# Substitutions in a nanobody against a NUDIX hydrolase

The target is a NUDIX hydrolase from Bacillota.

Target sequence: MTQINFSVKGLIVRNHEFLALHKVSSRCEYFDLPGGKMKQNESAEETLRREILEETSLLVRPIRLLHQWDFINDDYLIMGVIYLCEIIEGEIKLSNEHDYYEWLPLNEDSIPLLTPSLAQSISHLNFEKI

Starting nanobody sequence, numbered sequentially: AVQLQASGGGFVQPGGSLRLSCAASGFTISTYLMGWFRQAPGKEREFVSAILIQLDLTYYADSVKGRFTISRDNSKNTVYLQMNSLRAEDTATYYCAAVDVSASGSPSKTYWGQGTQVTVSS

Predicted structure:
Amino acid sequence: MTQINFSVKGLIVRNHEFLALHKVSSRCEYFDLPGGKMKQNESAEETLRREILEETSLLVRPIRLLHQWDFINDDYLIMGVIYLCEIIEGEIKLSNEHDYYEWLPLNEDSIPLLTPSLAQSISHLNFEKI
Amino acid sequence: AVQLQASGGGFVQPGGSLRLSCAASGFTISTYLMGWFRQAPGKEREFVSAILIQLDLTYYADSVKGRFTISRDNSKNTVYLQMNSLRAEDTATYYCAAVDVSASGSPSKTYWGQGTQVTVSS
């Protein structure tokens, strides 16, 4: 049975960089974007504000949908959306789910550092128009 | 009870068209990710298309892009799959699915309908 998951991700941009997180459970050095699953009666924007605050201690403003994405392999269908976000306030303090973070350049050089599913999705963005 | 009723399958020649319907009851499709999957005899069930109605976003497997179109009618609580330029390899039982994107846990809770048969043969 193919497992199906959906998630909402935030591309938090500052000074031509974006915030990337590394999960403690990951055996690879690949980065992920902050975000998570929607709760019942929660919009995508509400999900982003909640998940990003929990994961990073940042208060953000979701700006617009940048991309929808999917990743399919033999066992999984992973679908999601990526929103552009800006920081309202706060300093990064990671939850116990992530052990480190980086501000990565908002350009194609960062794509190989991301998980394969995100790398494929992010490669469709026009970084100059963000 | 959650129910999904798929219909609209049939026999069609290569290059032909069919439109599948999936009528939902027991929930409102507007808050779900609604999808179509298919399974040919002796093969695993594979993803075809999905629509996240709340955000009006559509997803397609590479094998059907440009030929199939997913759509909905919220007033009828129904999703559709318009299948054009059908090929022999599209022959399968087509299943409608509803994915609760808000459910806790992983994977997301998924409800399956009974299938409708599509046969593409000359």

All structures and effects described here are computed predictions, and none comes from a binding experiment.

1. With asparagine in place of Ser108 in the nanobody's CDR3, the modelled interface improves. Both residues hydrogen-bond to target Lys37 and the backbone of target Ile4. The longer amide also reaches the backbone of target Phe6, which may explain the gain. This variant becomes the parent.

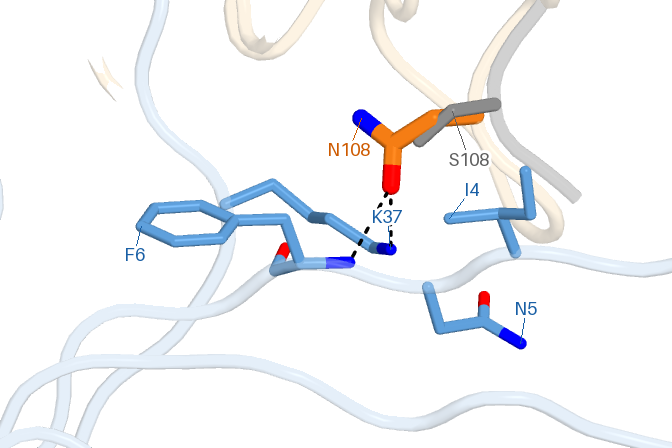
Asparagine (orange) in place of Ser108 (gray), with target Ile4, Asn5, Phe6 and Lys37 in blue. The close-ups each come from a single predicted structure, whose polar contacts are dashed; the discussion ignores those that don't recur across predictions.

2. Histidine in place of Leu57 in CDR2 is predicted to destabilize the complex greatly. Leucine rests against the target strand residues Leu65 and Gln68. A polar ring may suit that surface poorly, but the variant cannot be placed reliably, so its contacts are unknown.

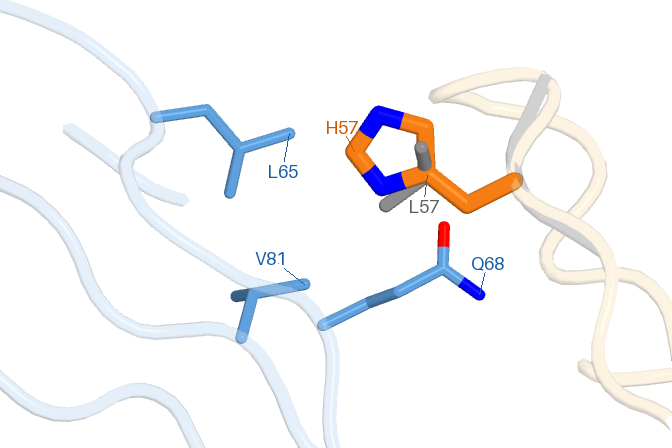
Histidine in place of Leu57, overlaid on the parent's pose, with target Leu65, Gln68 and Val81.

3. With tryptophan in place of Leu55 in CDR2 and glycine in place of Ala103 in CDR3, predicted affinity increases sharply. Leucine contacts target Val81, while the broad indole also covers target Phe6, Val8, Met38, Ser43 and Ala44, and Trp55 hydrogen-bonds to the backbone of target Glu42. Position 103 only grazes the target before and after. The contacts point to tryptophan, although this variant cannot separate the substitutions. Both are carried forward.

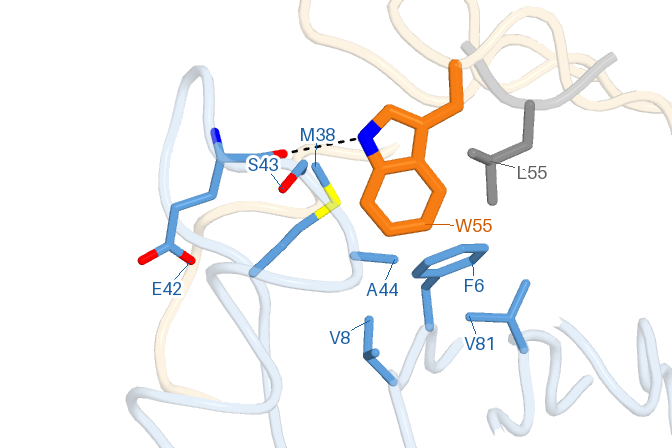
Tryptophan in place of Leu55, with target Phe6, Val8, Met38, Glu42 and Val81.

4. The modelled interface deteriorates markedly with serine in place of Thr110 in CDR3. Removing the methyl group ends a faint contact with target Ile4, and nanobody Phe37 leaves target Thr2. These small changes do not explain so large an effect.

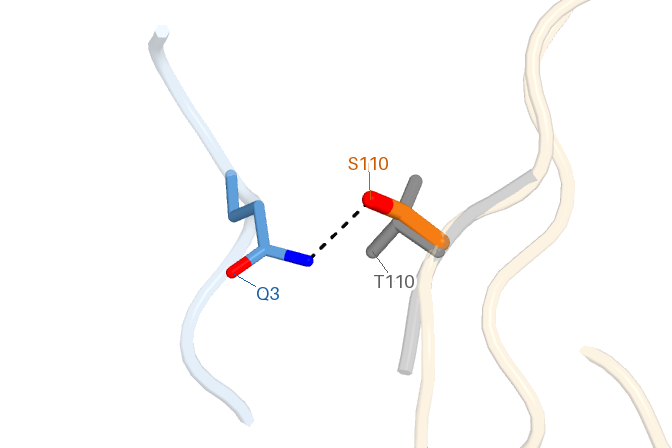
Serine in place of Thr110, with the parent overlaid on the new pose, near target Gln3.

5. Leucine in place of Trp55 and serine in place of Asn108 are together predicted to destabilize the complex strongly. Of tryptophan's target partners, leucine keeps only Ala44. Serine holds the backbone of target Ile4 but lacks the hydrogen bonds to target Phe6 and Lys37. Either loss could contribute.

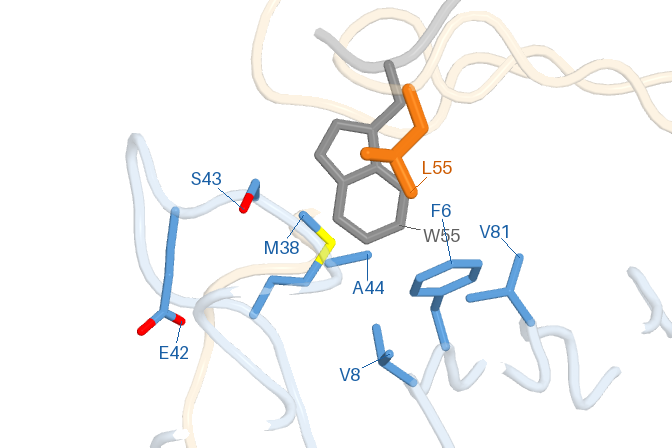
Leucine in place of Trp55, with target Phe6, Met38, Glu42, Ala44 and Val81.

6. Predicted affinity decreases with asparagine in place of Gly105 in CDR3. Both residues merely brush target Lys37. Elsewhere, nanobody Trp55 gains a hydrogen bond to target Tyr83, and nanobody Val101 loses target Met38. The contacts offer no clear cause, though the loop may need glycine's backbone freedom.

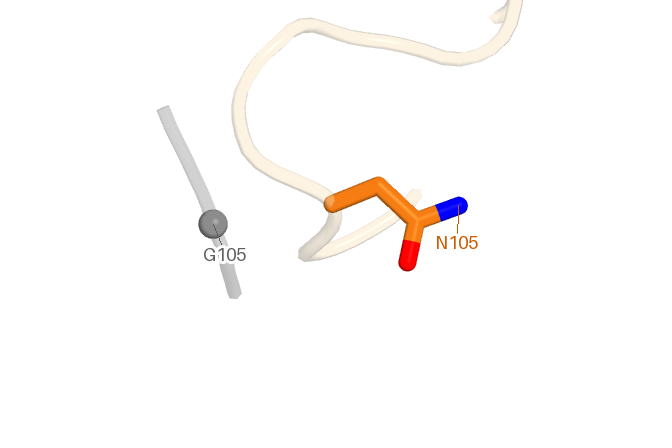
Asparagine in place of Gly105, with no target residue near enough to show.

7. With tyrosine in place of Val99 in CDR3, the modelled interface deteriorates severely. Tyrosine keeps valine's contact with target Ile4, adds target Asn5 and hydrogen-bonds to target Lys37. Added contacts do not account for the decline; perhaps the ring is too bulky for this part of the loop.

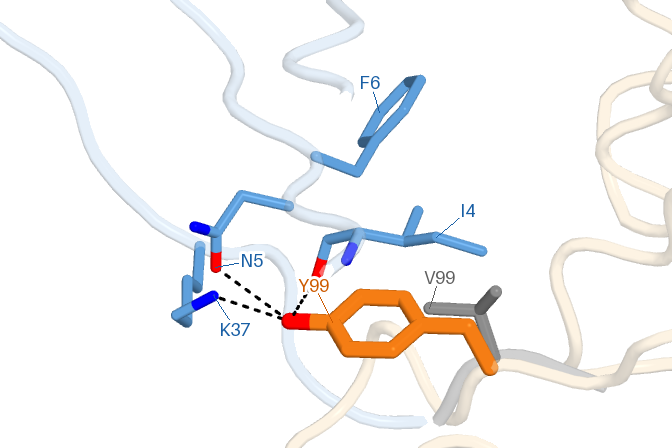
Tyrosine in place of Val99, with target Ile4, Asn5, Phe6 and Lys37.

8. With serine in place of Tyr59 in CDR2 and methionine in place of Val101 in CDR3, predicted affinity decreases steeply. Tyrosine lies across the target strand residues Phe6, Gln68, Asp70 and Met79 and hydrogen-bonds to the backbone of target Gly80. Serine offers only a hydrogen bond to Asp70. Methionine, like valine, meets target Phe6 and Met38, so the missing ring is the likelier cause, though it is not tested alone here.

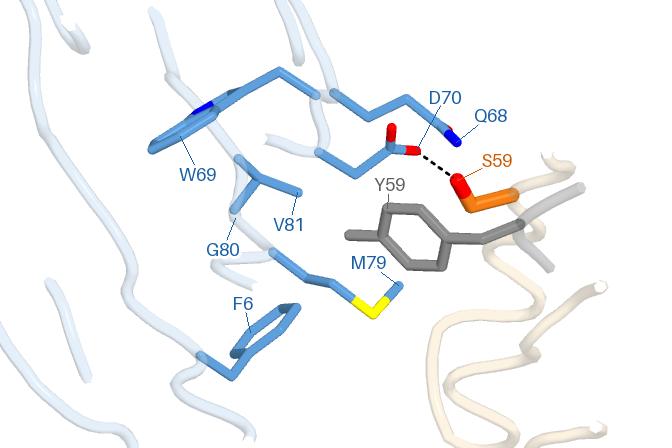
Serine in place of Tyr59, with target Phe6, Gln68, Asp70, Met79 and Gly80.

9. Asparagine in place of Trp55, combined with leucine in place of Val99, is predicted to destabilize the complex greatly. In the parent, Trp55 covers a largely nonpolar patch and Val99 meets target Ile4. A small amide is probably a poor replacement for the indole, but the variant has no dependable binding geometry, and neither substitution can be singled out.

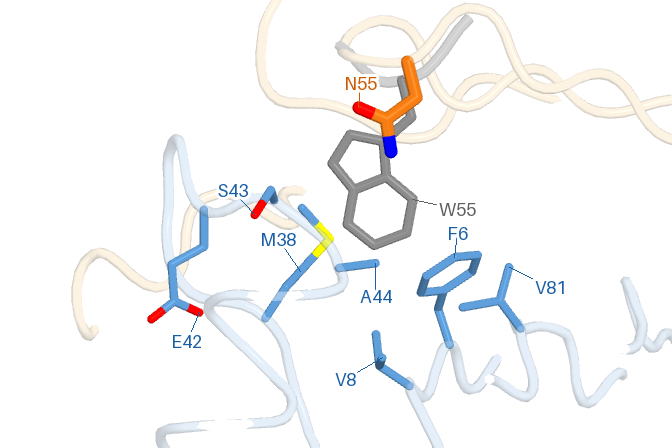
Asparagine in place of Trp55, overlaid on the parent's pose, with target Phe6, Met38, Glu42 and Val81.

10. With valine in place of Gln54 and leucine in place of Trp55, both in CDR2, the modelled interface deteriorates. Valine gives up glutamine's contact with target Met38, and leucine reaches only target Ala44 and Val81. Reduced coverage of this patch is a plausible cause.

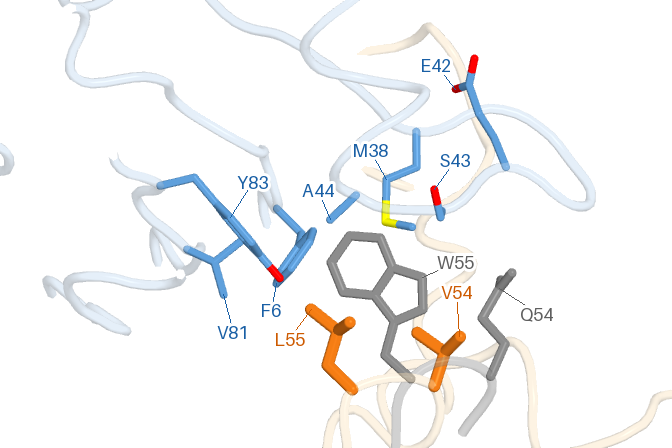
Valine in place of Gln54 and leucine in place of Trp55, with target Phe6, Met38, Ala44 and Val81.

11. With leucine in place of Trp55 alone, predicted affinity decreases sharply. Packing shrinks to target Ala44, and the hydrogen bond to target Glu42 disappears. This isolates the value of tryptophan: leucine is also hydrophobic, but lacks the indole's reach and its hydrogen-bond donor.

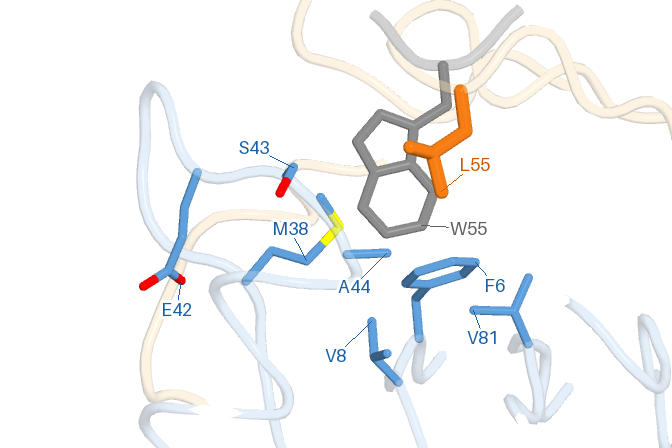
Leucine in place of Trp55, with target Phe6, Val8, Glu42, Ala44 and Val81.

12. Asparagine in place of Ser106 in CDR3 is predicted to stabilize the complex. Serine's hydrogen bond to target Asn5 gives way to packing against target Gln40, which nanobody Pro107 now also touches. A closer fit to this target loop may outweigh the contacts that nanobody Ala50 and Val99 lose with target Met79 and Ile4, respectively. This variant becomes the parent.

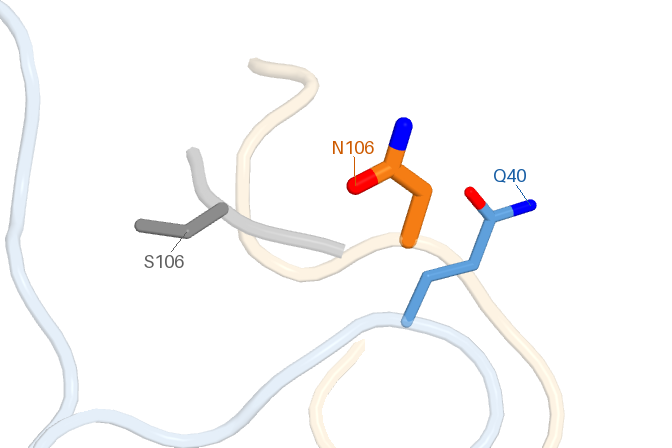
Asparagine in place of Ser106, with the parent overlaid on the new pose, near target Gln40.

13. The modelled interface deteriorates greatly with arginine in place of Leu52 in CDR2. Leucine sits against the ring of target Phe6, where a long, charged side chain would probably be costly to bury. The variant's position on the target is too uncertain to assign new contacts.

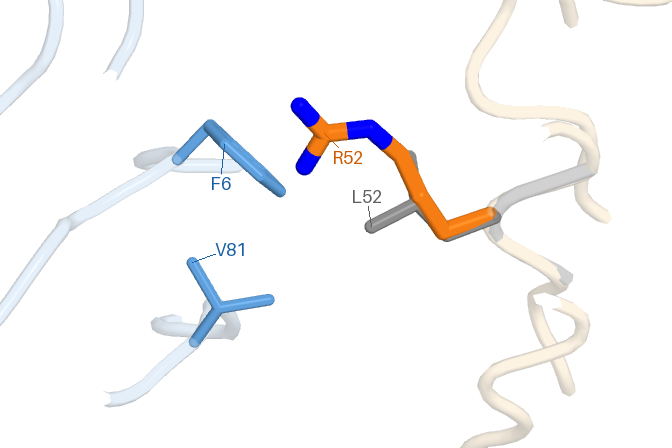
Arginine in place of Leu52, overlaid on the parent's pose, with target Phe6 and Val81.

14. With aspartate in place of Gly105, predicted affinity decreases. In this parent, glycine forms a backbone-to-backbone hydrogen bond with target Asn41, whereas aspartate only skims target Asn5 and Lys37. The nanobody shifts, bringing its Glu44 near the like-charged target Asp75. As with asparagine here, lost flexibility may be responsible.

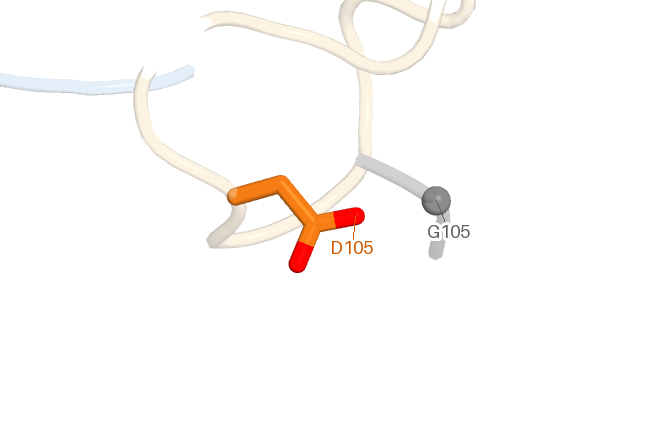
Aspartate in place of Gly105, with the parent overlaid on the new pose and no target residue near enough to show.

15. Serine in place of Pro107 and lysine in place of Thr110, both in CDR3, are predicted to destabilize the complex strongly. Proline's packing against target Met38, Lys39 and Gln40 vanishes, and the nanobody moves. Lysine improves on threonine's glancing contacts, meeting target Ile4 and hydrogen-bonding to the backbone of target Thr2. Losing the rigid proline may matter, but position 110 is also sensitive on its own.

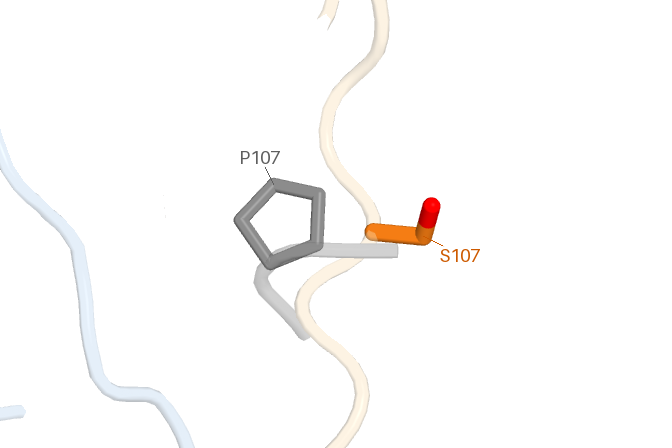
Serine in place of Pro107, with the parent overlaid on the new pose and no target residue near enough to show.

16. Predicted affinity decreases steeply with arginine in place of Tyr59. Arginine keeps contact with target Asp70 and Met79 and forms a salt bridge to the aspartate, but loses target Gln68 and the hydrogen bond to target Gly80. The charge pair apparently cannot replace a flat ring whose hydroxyl reaches the strand backbone.

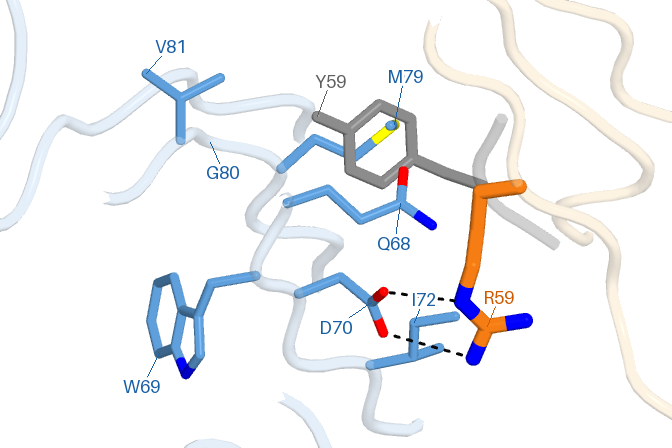
Arginine in place of Tyr59, with target Gln68, Asp70, Met79 and Gly80.

Variant 12 is the best of the series, with a confidently modelled interface and much higher predicted affinity than the start. Its substitutions are Trp55, Gly103, Asn106 and Asn108.

Final nanobody sequence: AVQLQASGGGFVQPGGSLRLSCAASGFTISTYLMGWFRQAPGKEREFVSAILIQWDLTYYADSVKGRFTISRDNSKNTVYLQMNSLRAEDTATYYCAAVDVSGSGNPNKTYWGQGTQVTVSS

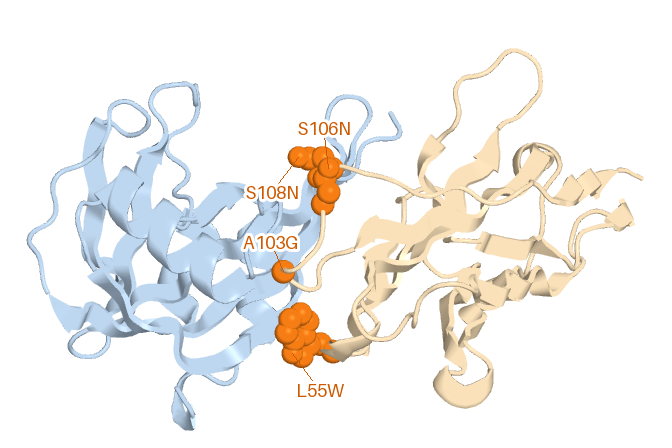
The final complex, with the target pale blue, the nanobody pale orange and side chains that differ from the start as orange spheres.

Against this target's strands, the predictions favor nonpolar and aromatic side chains in CDR2: Leu52 on target Phe6, Leu57 on target Gln68, and Tyr59 across target Gln68, Asp70 and Met79. They strongly prefer tryptophan to leucine at 55, although its partners vary between models and in the final one it rests only on target Leu65. Nanobody Leu33, Phe37 and Phe47 extend the hydrophobic face but are not varied here.

In CDR3, which meets the target's N-terminal segment and its loop from Met38 to Glu42, the predictions favor asparagine's amide at 106 and 108, flexible glycine at 105, and compact Val99 and Thr110. The case for Pro107 and Gly103 rests on paired substitutions only. The predictions disfavor histidine at 57, arginine at 52 or 59, and a bulky ring at 99, and an added hydrogen bond or salt bridge does not by itself raise predicted affinity.